Side-chain substitutions in a minibinder against a DUF433 protein

The site on this bacterial DUF433 domain-containing protein mixes methionines, leucines and aromatic rings with charged and hydrogen-bonding groups. A binder has to cover the nonpolar surface without stranding polar groups away from water, and the candidate here is a three-helix minibinder of 86 residues. The structures are modelled, and every statement about binding is a prediction drawn from those models, not a measurement.

Target sequence: MTKKTEYKHIILNENQIPIIEGTTLKVVEIIMAKTSYGWSPEEIHFQHPYLTMSQIHAALAYYWEHQTELDADIEERENYAEEMQKESPETPFVQRLKSQGML

Starting binder sequence: SEKLEKILYIYLVMFHRLAAELEQMFAENAPSDSISKKIEELTRATGQIIRLSKELPAEAHNEIESITLRLQEEAKRHRAAQEAAQ

The two are predicted to dock like this:
Amino acid sequence: MTKKTEYKHIILNENQIPIIEGTTLKVVEIIMAKTSYGWSPEEIHFQHPYLTMSQIHAALAYYWEHQTELDADIEERENYAEEMQKESPETPFVQRLKSQGML
Amino acid sequence: SEKLEKILYIYLVMFHRLAAELEQMFAENAPSDSISKKIEELTRATGQIIRLSKELPAEAHNEIESITLRLQEEAKRHRAAQEAAQ
Repeated sequence: MTKKTEYKHIILNENQIPIIEGTTLKVVEIIMAKTSYGWSPEEIHFQHPYLTMSQIHAALAYYWEHQTELDADIEERENYAEEMQKESPETPFVQRLKSQGML
Repeated sequence: SEKLEKILYIYLVMFHRLAAELEQMFAENAPSDSISKKIEELTRATGQIIRLSKELPAEAHNEIESITLRLQEEAKRHRAAQEAAQ
């Protein structure tokens, strides 16, 4: 069951993950992109033209209000990725990236 | 940077998982709406991998894009087949 938040445009999905309402886009994905590239809200909008500036700013405001929680979510995603690498057969694509020094 | 590499790796693992889940969902004839949501996540992961890995050989980017396109087309056929069966 989805749940509204105090922020317009931001809901919690069935797994209690903050997303932009009407999309599958998670707030943490916007944050990871912003952190990775140093993007301004305008650059985020250029890369996600289907979003409004209001939606983008709502996601950013939500992040700053819940920073401890969302930073921990990102860290958990990093830990999960590391565990999957140790426990799952790697695809030929991932194997090629590792052999090329890209991972 | 080390942070960029970690984020790239998150998306690579996510891409692999999403592709495998889609193959299973097609095999189990999952609802088309559920498949569409997974396709959106896969497509987004593909875009992030390409942006985060600009120095990858073009062949690697083509492989990720090709897998994504194939799964997108299969999702279209799956929806059409489910609608025809109703």

Each variant is built on and compared with the parent, the best design up to that point. All substitutions are in the binder.

1. I7Q, R44L and L52M come together. I7 lies against target M32 and L52 against target Y37, while R44 hydrogen-bonds to target T24, touches L25 and forms a salt bridge with E29. Predicted binding is reduced. The variant cannot be placed reliably, and the cost could come from the lost arginine, a polar glutamine beside methionine, or the change at 52.

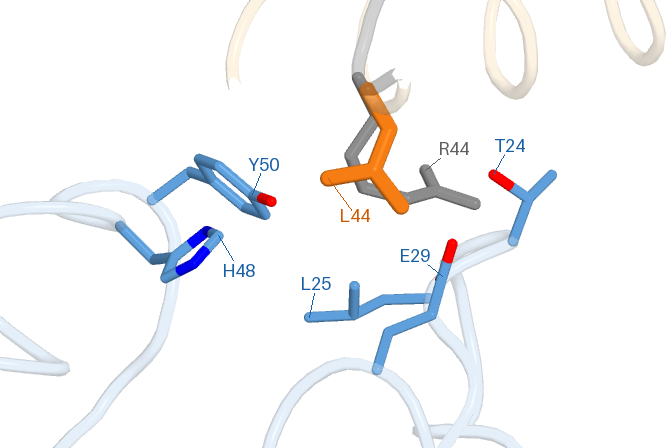
R44L, laid onto the parent's pose, with the old side chain gray, the new one orange and target T24, L25, E29, H48 and Y50 blue. These views use one predicted model apiece and draw its polar contacts as dashes; a bond that most other predictions lack is treated as absent in the text.

2. M14A, L52M and E55P alter residues that respectively graze target E29, rest on Y37 and brush M102. The variant is less likely to bind, by the model. With no dependable pose, contacts cannot explain why, though proline may restrict the binder's loop.

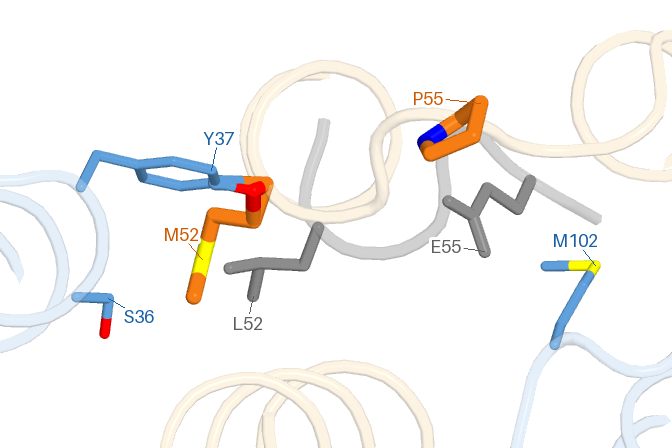
L52M and E55P near target S36, Y37 and M102.

3. R44K alone keeps the positive charge facing target T24, L25 and E29. It is predicted to diminish binding, and the placement is again uncertain. Charge alone seems insufficient in this parent, perhaps because lysine lacks arginine's flat, hydrogen-bonding end group.

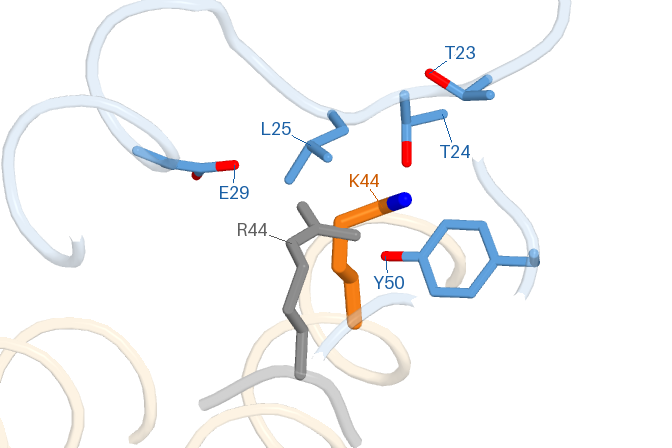
R44K among target T23, T24, L25, E29 and Y50.

4. Y9L replaces a helix 1 tyrosine lying against target A81, Q85 and L103. Predicted binding is greatly improved, and this becomes the parent. Leucine keeps those neighbours and adds target E82, while binder E5 reaches target L103 and binder E40 reaches target T24. The salt bridge from binder E63 to target R96 goes. Removing the bulky ring probably lets the helix seat better.

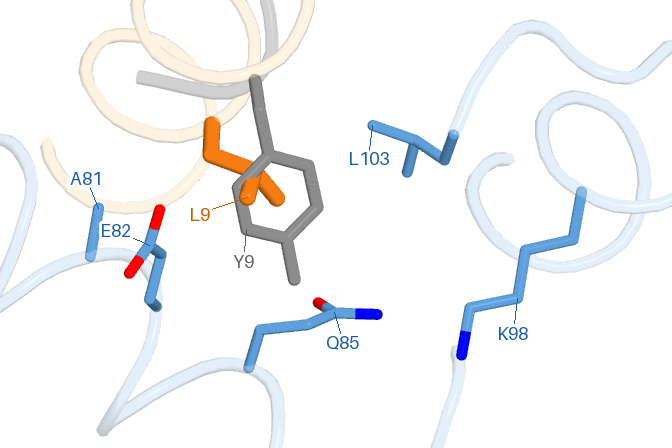
Y9L beside target A81, E82, Q85 and L103.

5. E5K reverses a charge beside target M102 and L103, and R51K shortens a residue that contacts target Y37 and W39 and hydrogen-bonds to Q47. Predicted binding is essentially unchanged, so the parent stays. Both lysines retain the earlier contacts, which may explain the indifference.

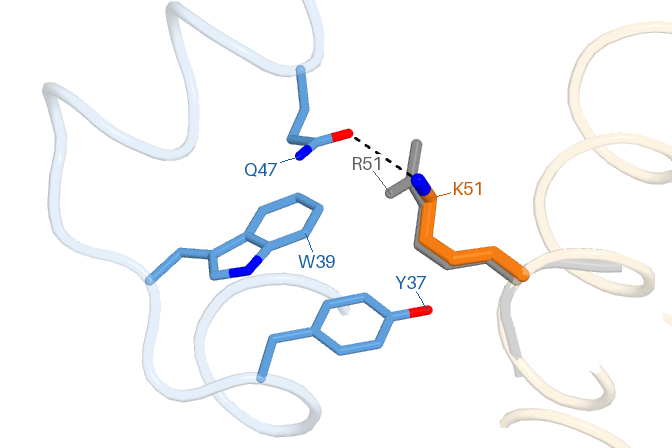
R51K with target Y37, W39 and Q47.

6. E5K returns with R17D and Q48E. E5 adjoins target M102 and L103, R17 has no regular partner, and Q48 hydrogen-bonds to target Y37. The variant is expected to be a stronger binder, and all three substitutions carry forward. K5 keeps its neighbours, D17 hydrogen-bonds to target Y80, and E48 only skims target Y37 and H48. Binder Y11 also gains a hydrogen bond to target E29. The new bonds plausibly help, but no substitution is isolated.

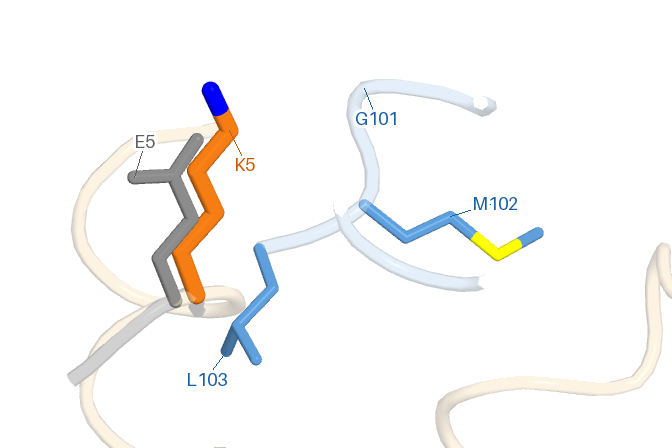
E5K next to target G101, M102 and L103.

7. K6Y, E48T and E55D change a lysine against target E78, a glutamate skimming Y37 and H48, and a loop glutamate resting on M102. The calculation disfavors the set. Y6 still meets E78, but T48 disengages and D55 hardly reaches M102. Binder R51 also loses its hydrogen bond to target Q47. Shorter reach and the removal of a positive charge near E78 may both contribute.

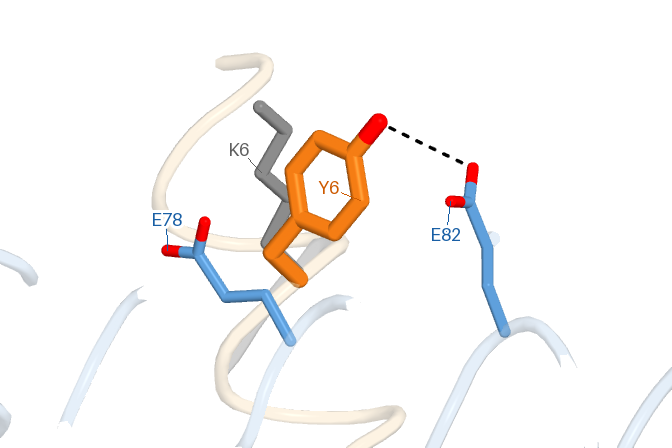
K6Y near target E78 and E82.

8. R44D, E55L and P57Q alter the arginine bonded to target T24 and E29, and loop residues touching target M102 and R96. Predicted binding is sharply reduced, and no trustworthy pose emerges. Repulsion between the new aspartate and target E29 is a reasonable suspect, though the loop changes could matter too.

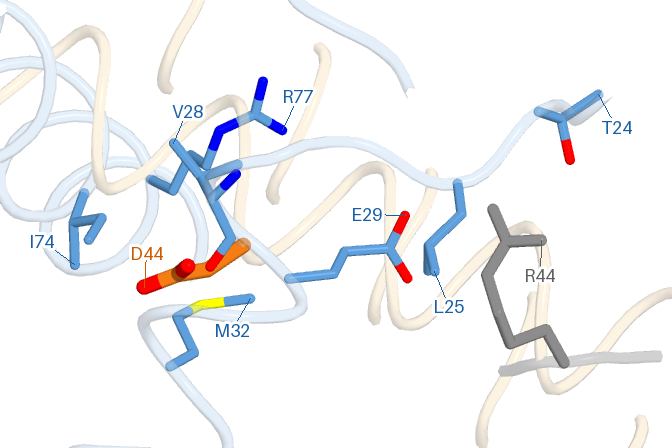
R44D, laid onto the parent's pose, with target residues including T24, L25, E29 and R77.

9. R51M removes the charge from the side chain that lies on target Y37 and W39 and hydrogen-bonds to Q47. The model finds binding about as likely as before, and the parent is retained. Methionine keeps both aromatic contacts without the hydrogen bond, suggesting that this bond is dispensable.

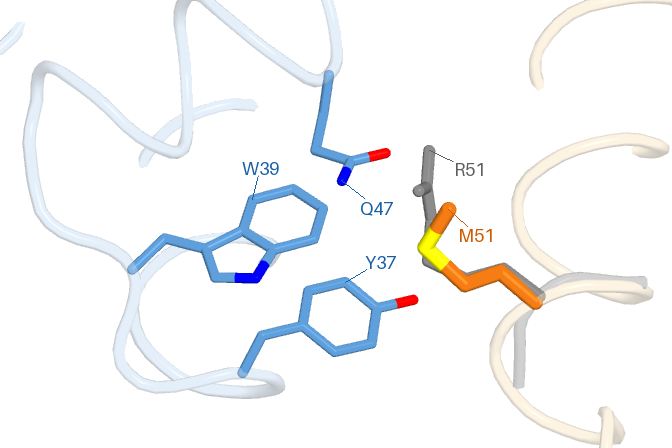
R51M beside target Y37, W39 and Q47.

10. K6N, L9M and E48L are combined. K6 meets target E78, L9 sits among target A81, E82, Q85 and L103, and E48 grazes target Y37 and H48. A weaker binder is expected. N6 nearly leaves E78, M9 loses L103, and L48 settles on Y37 as binder R51 leaves target Y37 and W39. The added nonpolar contact apparently fails to repay these losses.

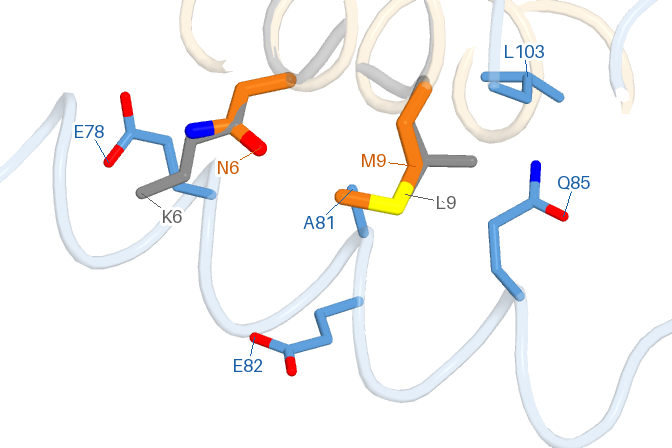
L9M and K6N with target E78, A81, E82, Q85 and L103.

11. L12Q and E48F replace a leucine against target F93, L97 and L103 and the glutamate at the edge of target Y37 and H48. The pair is strongly disfavored by the calculation. Q12 holds no lasting contact, binder L8 loses target L97 and L103, and F48 finds target A33. A polar amide probably disrupts the hydrophobic cluster, although the phenylalanine may share the cost.

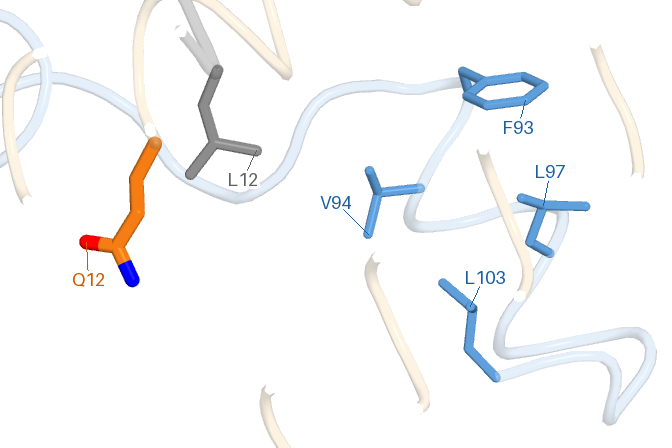
L12Q with target F93, V94, L97 and L103.

12. P57H changes a loop proline touching target R96, and I64L a helix 3 isoleucine touching target F93. By the model, this variant is far less likely to bind. Neither new residue stays in contact, and the bond from binder Y11 to target E29 disappears. Proline's rigidity or isoleucine's branching may help position this part of the binder.

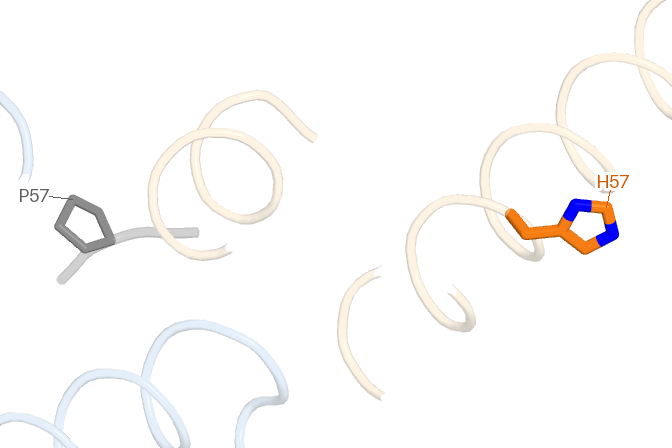
P57H, with the parent laid onto the new pose and no target residue close enough to draw.

13. R44H puts an imidazole in place of the arginine that bonds to target T24 and E29, touches L25 and sits near the like-charged K26. Predicted binding holds about level, and arginine stays. H44 keeps only the L25 contact, so the polar network appears dispensable in this parent. Relief of repulsion from K26 may compensate, a benefit lysine would not have offered in the starting design.

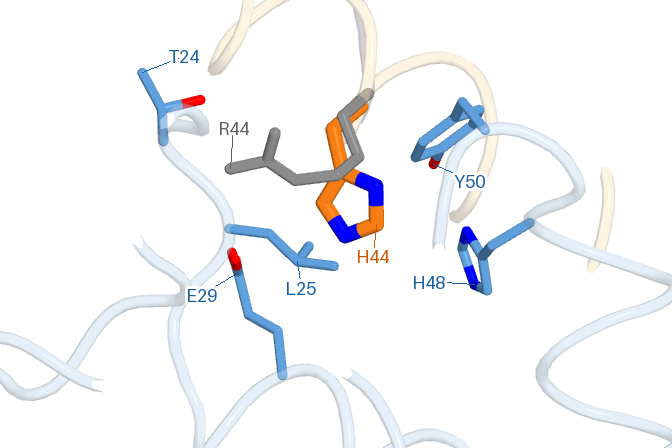
R44H among target T24, L25, E29, H48 and Y50.

14. E40W replaces a helix 2 glutamate hydrogen-bonded to target T24. The calculation has no clear preference, and the parent stands. Tryptophan lies across target T23 and T24, perhaps trading the hydrogen bond for surface contact of similar worth.

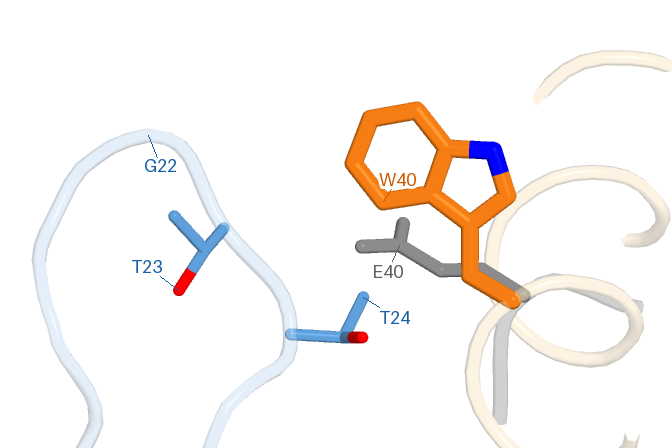
E40W beside target G22, T23 and T24.

15. I7L reshapes the side chain against target M32, and E55G removes the one against target M102. Together they are predicted to boost binding, giving a new parent. L7 spans target M32 and S36, while G55 scarcely meets M102. Binder K6 gains a salt bridge to target E78, and binder L56 reaches target F93. A better fit of helix 1, a more flexible loop, or both could be responsible.

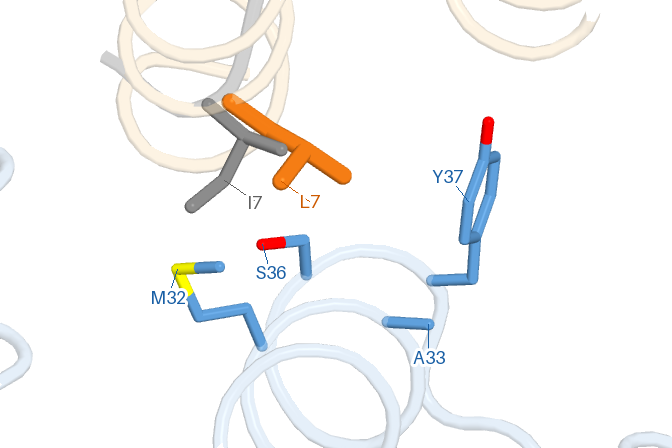
I7L with target M32, A33, S36 and Y37.

16. L4K, L9F and R44E alter a leucine on target S36 and Y37, the leucine among target A81, E82, Q85 and L103, and the arginine bonded to target T24 and E29. Predicted binding is reduced. K4 keeps its neighbours, F9 loses A81 and E82, and E44 exchanges the old network for a hydrogen bond to target Y50. A ring at 9 and an acid near E29 are both plausible liabilities.

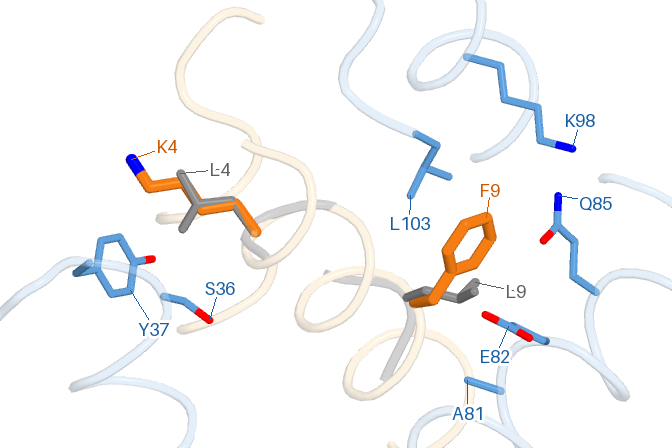
L9F and L4K with target S36, Y37, A81, E82, Q85 and L103.

17. E41Q neutralizes a glutamate that touches target T24 and forms a salt bridge with K26. Expected binding is much the same, and the substitution is not kept. Glutamine retains only the T24 contact, so the ion pair probably adds little net stability.

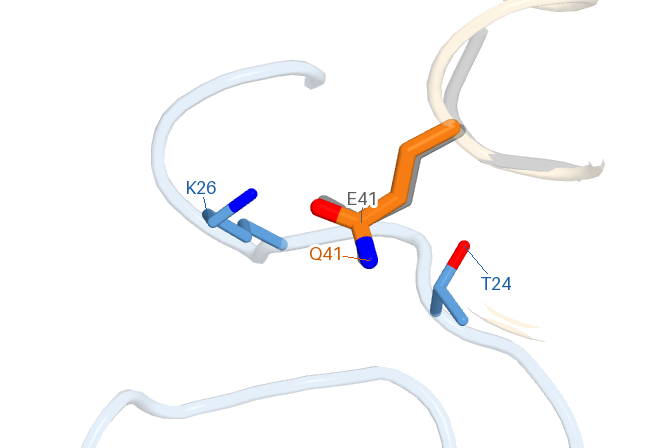
E41Q near target T24 and K26.

18. I10L changes an isoleucine against target M32, R77 and E78, while E40D shortens an acid hydrogen-bonded to the side chain and backbone of target T24. Predicted binding is effectively unchanged, as is the parent. L10 keeps M32 and R77, D40 keeps the side-chain bond, and binder K6 loses its salt bridge. These conservative replacements seem to preserve enough of the fit.

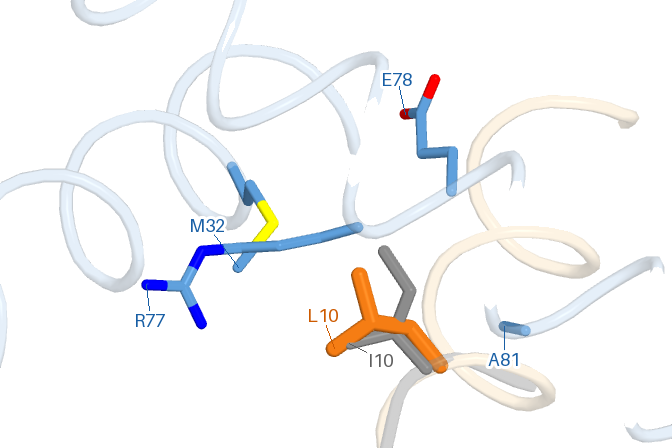
I10L among target M32, R77, E78 and A81.

19. L9E puts an acid where leucine contacts target A81, E82, Q85 and L103. The calculation neither favors nor disfavors it, and leucine stays. E9 retains only L103, so the contacts do not explain the tolerance. The earlier gain at this position may owe more to removing tyrosine than to adding leucine.

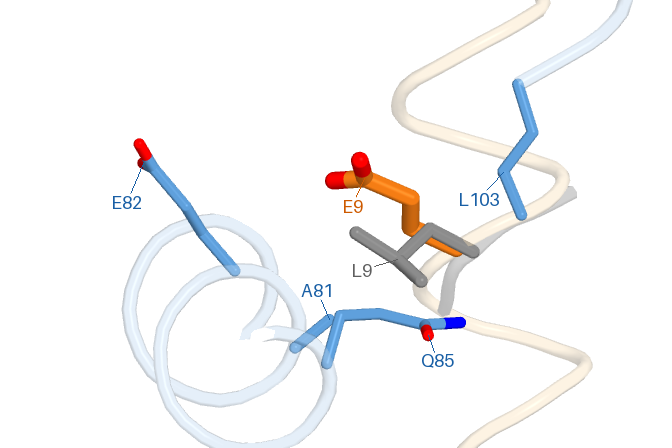
L9E beside target A81, E82, Q85 and L103.

The best design overall is variant 15, which carries E5K, I7L, Y9L, R17D, Q48E and E55G. Its interface is modelled with confidence, and it is expected to be a much stronger binder than the start.

Final binder sequence: SEKLKKLLLIYLVMFHDLAAELEQMFAENAPSDSISKKIEELTRATGEIIRLSKGLPAEAHNEIESITLRLQEEAKRHRAAQEAAQ

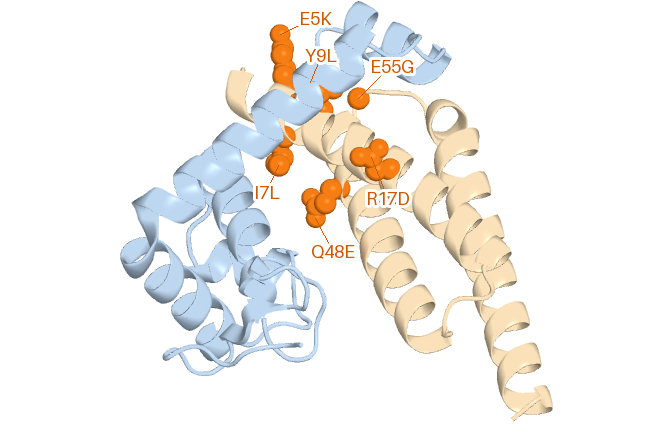
The whole final complex, with the target pale blue, the binder pale orange and side chains that differ from the start as orange spheres.

The predictions favor a largely aliphatic face on binder helix 1, with L7 and I10 over target M32, V13 against target Y80, A81 and M84, and L8 and L12 in the target patch formed by F93, L97, M102 and L103. Binder L56 and I64 also cover that patch. The clearest single preference is at binder position 9, where leucine is far better than tyrosine and glutamate does about as well as leucine.

Around this core, the favored design pairs binder Y11 with target E29, binder D17 with target Y80, and binder R44 with target T24 and E29. Several polar contacts look negotiable: the model accepts histidine at 44, tryptophan at 40, glutamine at 41 and methionine at 51, which still covers target Y37 and W39.

The predictions argue against tyrosine at 9 and, at least in the starting design, lysine at 44. They also suggest avoiding an acid at 44, a polar residue at 12, and replacement of P57 and I64 together, although these cautions rest on variants with several substitutions at once.